Minibinder design against a sponge Rab-GAP TBC domain protein

The target is a Rab-GAP TBC domain-containing protein from the sponge Amphimedon queenslandica, and the sequence here may be just one domain of it.

Target sequence: YLVTVIEKLMPSRYFSDGLSAAQADQLVLKELIQNKLPLLNEHLLSNDIDVTIVTFNWFLTLFIDALPTESMLRIIDVFLFEGRKVLFRVSLSILKLYERRILSMVDPVTIFQFIKEVAKHIFNVEELFKVAFNDFEPFPRRNTIASKCQPFATQFYEEYQERLKQKRKSQLLAPANKPSQPSLTLTPSLKI

Starting binder, 64 residues: SPEREEKIEKEKIIEKIANHLRKVFLTESQLEYFGRLFSKDSVEELEDLYDHVEFSVERFLRNQ

The site is largely helical. On the target, nonpolar F15, L19, F56, L60 and I64 lie among polar E7, N57 and D65, while a later helix presents F156, E159, Y160 and R163. All structures and binding effects described here are computed, not measured.

Design 1. F55→L changes a residue in the binder's third helix that rests against target F156, E159, Y160 and R163. The modelled interaction gets much weaker, and the starting binder remains the current lead. No reliable pose emerges; leucine probably cannot cover the surface that the flat ring does.

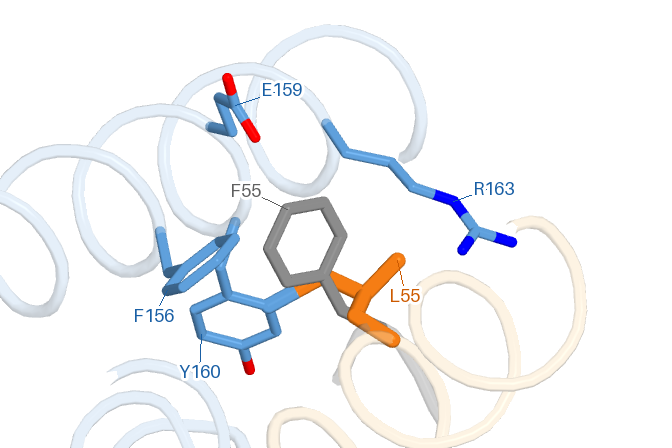
F55→L beside target F156, E159, Y160 and R163, with the old side chain gray, the new one orange and target residues blue. Dashes in these pictures mark polar contacts in a single prediction; some don't hold up in repeat predictions, and the text doesn't count them.

Design 2. R62→I replaces a third-helix arginine that forms a salt bridge with target E159. The calculation strongly disfavors it, and it is dropped. The binder's placement becomes uncertain. Lost charge pairing may contribute, although later leads do without this bridge.

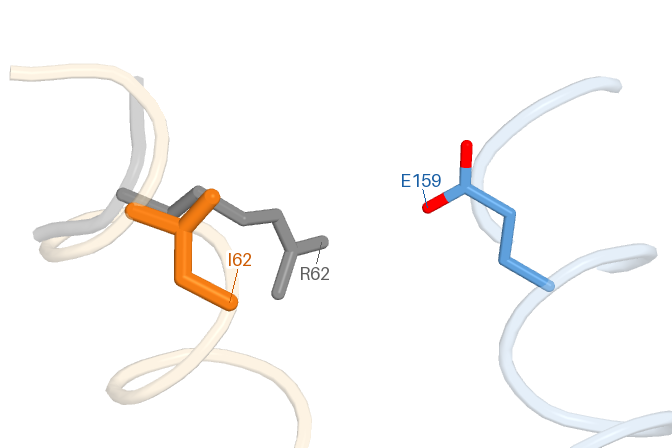
R62→I near target E159, overlaid on the earlier pose.

Design 3. S29→G removes a second-helix side chain lying against target D65. This design is predicted to bind better and becomes the current lead. Glycine only grazes D65. Binder V53 gains target F15, while binder L26 loses its packing on T61 and binder H52 its hydrogen bond to the S16 backbone. The contacts do not clearly explain the gain.

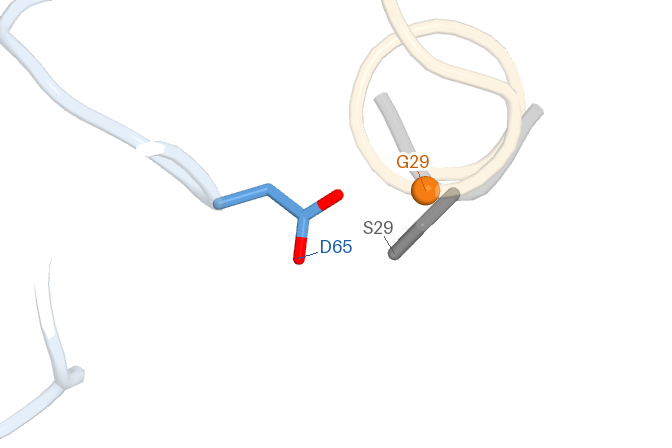
S29→G next to target D65.

Design 4. K40→L alters a second-helix lysine that pairs with target E7 in the starting binder but has no consistent partner in the current lead. Predicted binding is far worse, so lysine stays. No dependable pose is found. A positive charge near E7 may matter even without a fixed bridge.

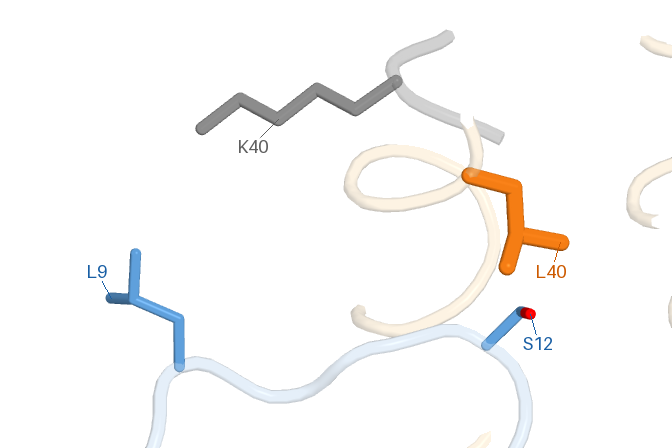
K40→L near target L9 and S12, overlaid on the earlier pose.

Design 5. F34→Y adds a hydroxyl to a second-helix ring nestled against target M10, F15 and T61. The modelled interaction weakens, and the swap is not kept. Tyrosine retains F15 and hydrogen-bonds to the L60 backbone but loses M10 and T61, suggesting that the new bond does not repay the lost packing.

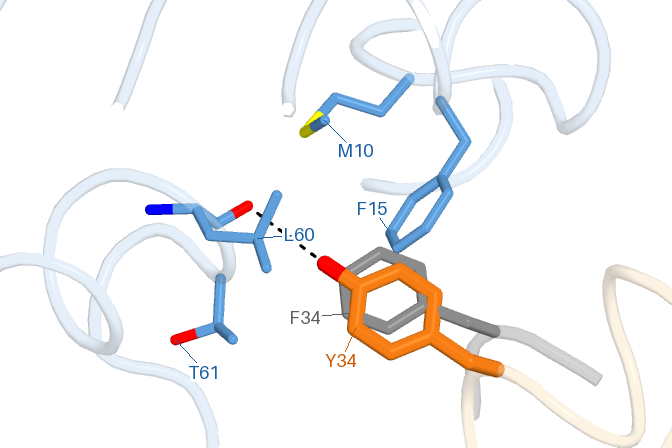
F34→Y among target M10, F15, L60 and T61.

Design 6. L26→F enlarges a residue in the loop between the binder's first two helices, where leucine only brushes target N57, L60 and T61. The calculation strongly favors it, and it joins G29 in the current lead. The ring packs against F15, L60 and T61, apparently filling space that leucine leaves open. Binder F25 also gains target V54 and K116, and binder Y33 bonds to the E7 backbone, though binder Q30 and V53 slip off D65 and F15, respectively.

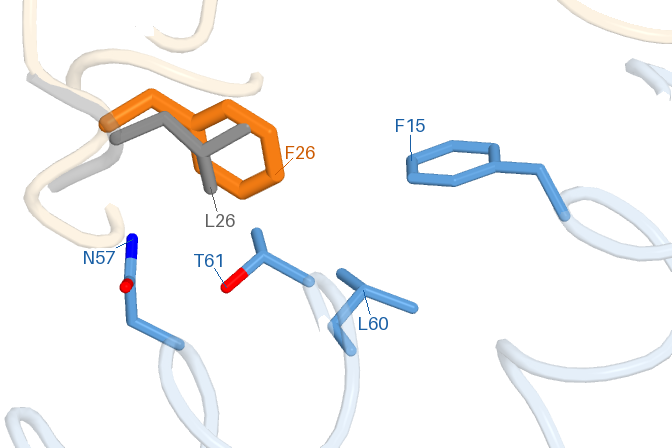
L26→F with target F15, N57, L60 and T61.

Design 7. R59→F swaps out a third-helix arginine that lies on target F156 and forms a salt bridge with E159. Predicted binding is about the same, and the lead stands. The ring spreads over F152, Q155, F156 and E159, while binder R62 takes up the bridge. These gains may offset the lost arginine and reduced packing by binder F25 and Y33.

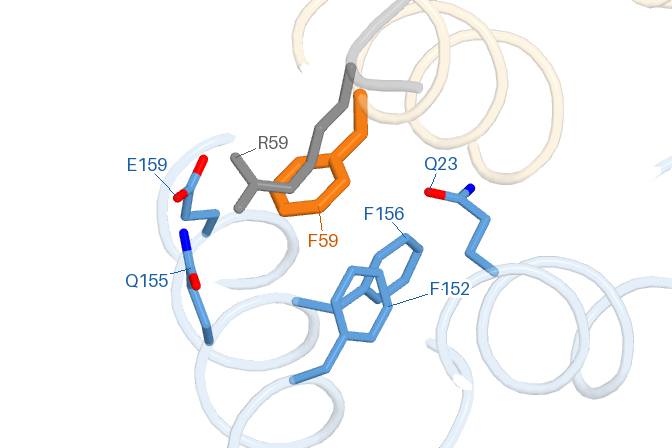
R59→F with target Q23, F152, Q155, F156 and E159.

Design 8. F26→Q puts an amide in place of the loop ring that contacts target F15, L60 and T61. The design is predicted to bind much worse and is set aside. It has no trustworthy pose, plausibly because a flexible polar side chain suits this mostly nonpolar patch poorly.

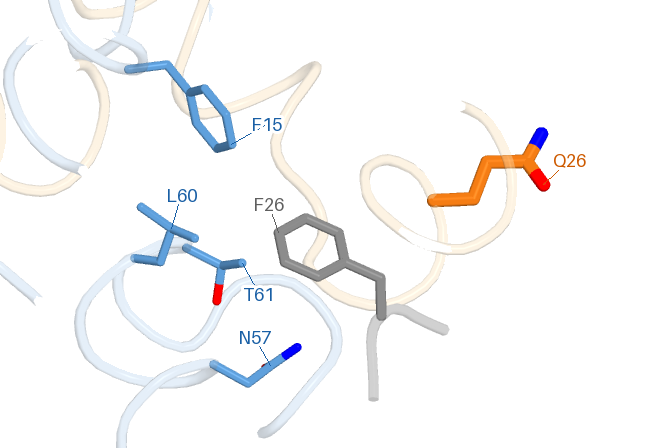
F26→Q near target F15, N57, L60 and T61, overlaid on the earlier pose.

Design 9. F26→Y adds a hydroxyl to that same ring against target F15, L60 and T61. The modelled interaction gets far weaker, so phenylalanine is retained. Tyrosine reaches the same residues, while binder F25 loses K116, Y33 loses V3 and R59 adds packing on E159. These shifts hardly explain so large a drop; burying an unpaired hydroxyl may be the cost.

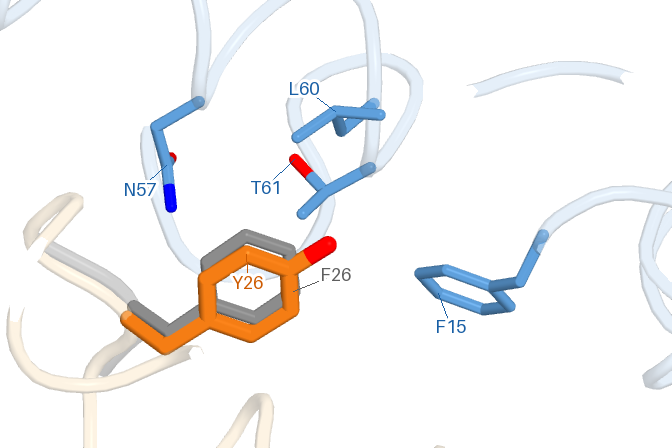
F26→Y with target F15, N57, L60 and T61.

Design 10. L21→P changes a first-helix leucine that leans on target F15. It is heavily disfavored by the calculation and goes no further. The model cannot settle on a pose. Proline lacks the backbone NH that a helix needs, so the damage could come from the binder's fold as well as the lost contact.

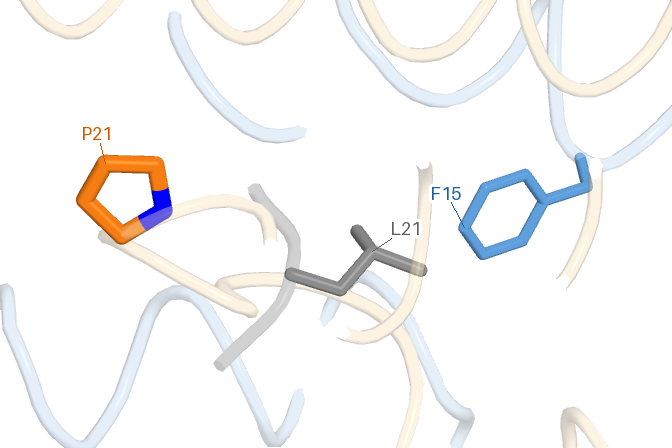
L21→P near target F15, overlaid on the earlier pose.

Design 11. K40→R exchanges the lysine, which in the current lead again pairs with target E7, for another basic residue. The calculation shows no real preference, and the lead keeps lysine. Arginine makes the same salt bridge. Alongside the leucine result, this suggests that charge matters more here than exact shape.

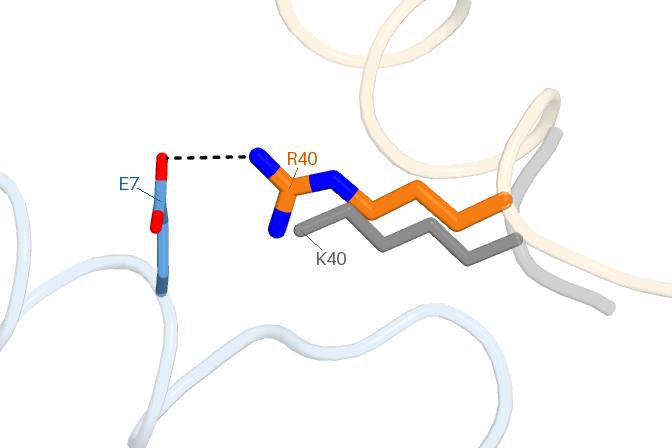
K40→R facing target E7.

Design 12. S56→M lengthens a small third-helix residue that touches target L19. Predicted binding falls sharply, and serine stays. Methionine reaches L19 and Q23, but the binder shifts: its L21, V24 and F25 lose target F15, F56 and V54, respectively, despite new contacts with K116, N57 and D65. The bulkier side chain probably pushes the binder out of position.

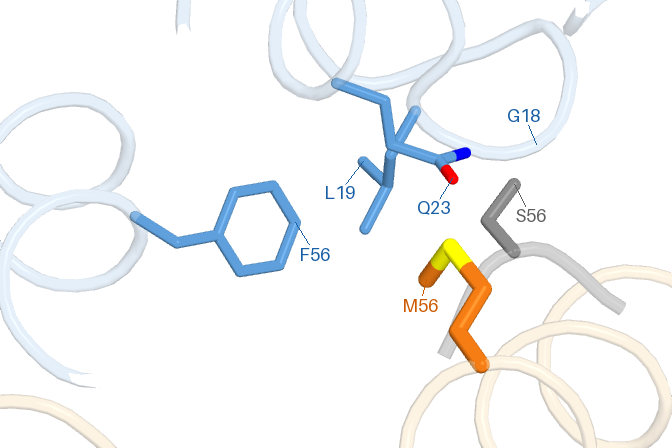
S56→M with target G18, L19, Q23 and F56.

Design 13. Y33→H shrinks a second-helix ring that covers target V3, I6 and I64 and hydrogen-bonds to the E7 backbone. The modelled interaction is essentially unchanged, and the swap is not adopted. Histidine keeps only I64, while binder L37 picks up M10. Tyrosine's wider reach appears to add little.

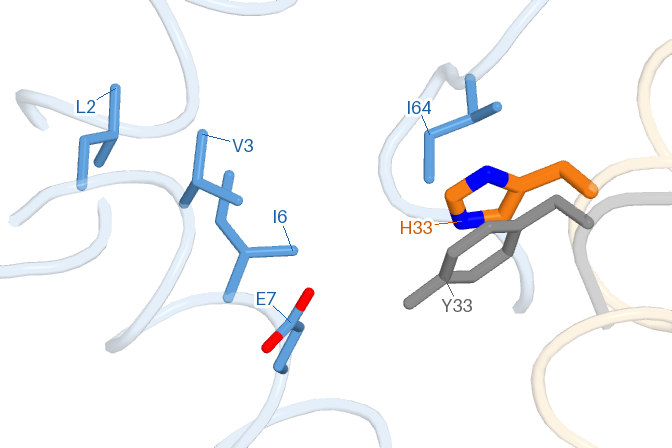
Y33→H with target L2, V3, I6, E7 and I64.

Design 14. R36→F replaces a second-helix arginine that scarcely reaches target V3. It is predicted to bind about as well as the current lead, which remains in place. The ring does pack against V3, but that contact may be too peripheral to help.

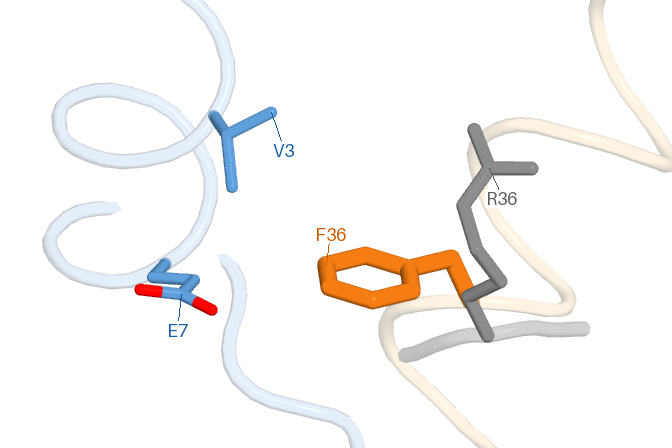
R36→F near target V3 and E7.

Design 15. Q30→H changes a second-helix glutamine that rests on target T61 and hydrogen-bonds to N57 and the I64 backbone. The modelled interaction becomes much weaker, so glutamine is kept. No convincing pose results. A rigid imidazole probably cannot reproduce the reach and bonding geometry of the amide.

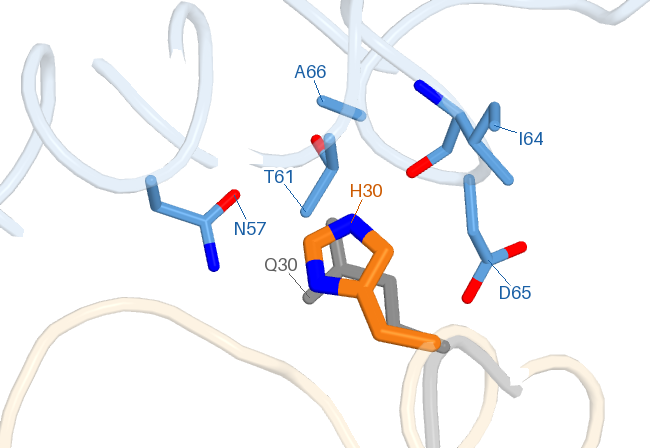
Q30→H near target N57, T61, I64, D65 and A66, overlaid on the earlier pose.

Design 16. Q64→N shortens the binder's last residue, which only skims target D50, T52 and I53. The calculation disfavors it, and it is discarded. Asparagine is similarly loose near K30, D50 and T52. Binder F25 loses V54 and K116 and binder R59 adds packing on E159, but the local contacts offer no clear cause.

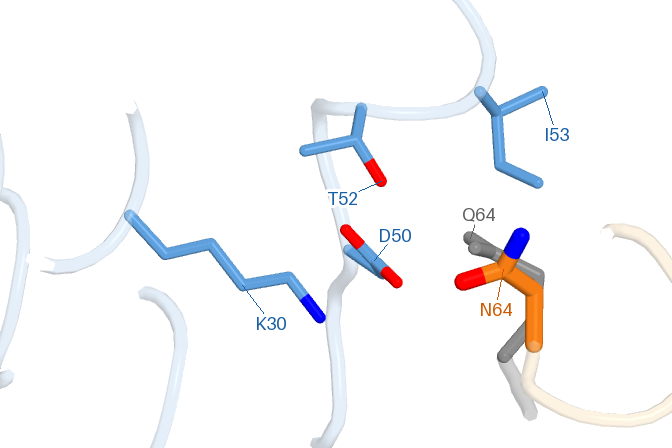
Q64→N near target K30, D50, T52 and I53.

Design 17. F55→E introduces an acid where the current lead's ring lies on target E159, Y160 and R163. This design is predicted to bind far worse and is not carried forward. Its pose is unresolved. As with leucine, losing the ring is the likely cause, and repulsion from E159 could add to it.

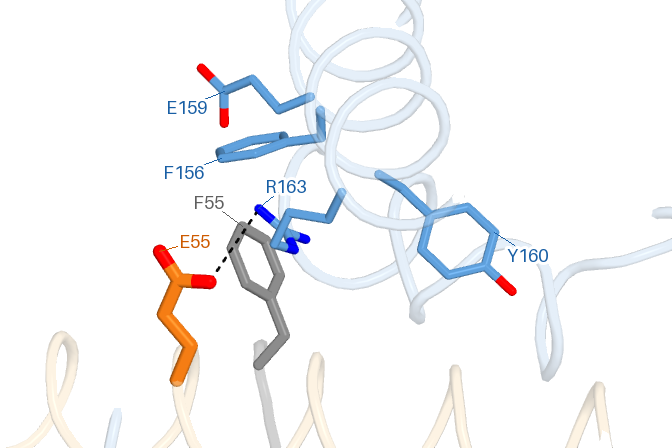
F55→E beside target F156, E159, Y160 and R163.

Design 18. R59→D reverses the charge of the arginine that contacts target F156 and pairs with E159. The calculation goes strongly against it, leaving the lead unchanged. No firm pose is obtained. Since phenylalanine is tolerated, the likely problem is a short, negative side chain that neither covers F156 nor suits E159.

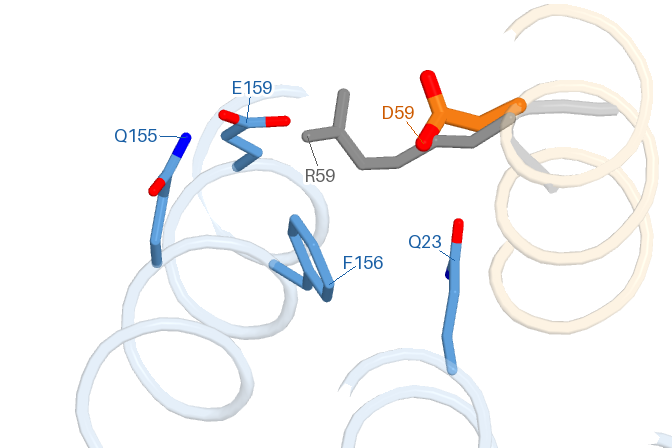
R59→D near target Q23, Q155, F156 and E159, overlaid on the earlier pose.

The best design overall is design 6, carrying S29→G/L26→F. It is predicted to bind far better than the starting binder, with a confidently modelled interface.

Final sequence: SPEREEKIEKEKIIEKIANHLRKVFFTEGQLEYFGRLFSKDSVEELEDLYDHVEFSVERFLRNQ

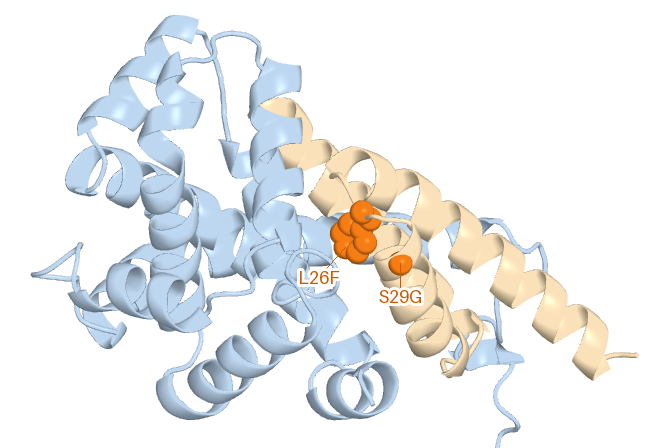
The final complex, with the target pale blue, the binder pale orange and side chains that differ from the start shown as orange spheres.

The predictions favor nonpolar packing around target F15, L60 and T61, with phenylalanine at binder positions 26 and 34 and leucine at 21. They also favor binder F55 against target Y160 and R163, glutamine at 30 for hydrogen bonds, and small residues at 29 and 56. Near the target's acids, they prefer lysine or arginine at 40, arginine at 62, and arginine or phenylalanine at 59. Binder positions 33 and 36 tolerate the swaps tried, while glutamine is preferred to asparagine at 64. The calculations argue against polar groups at 26 and 34, proline at 21, bulk at 56 and acids facing target E159.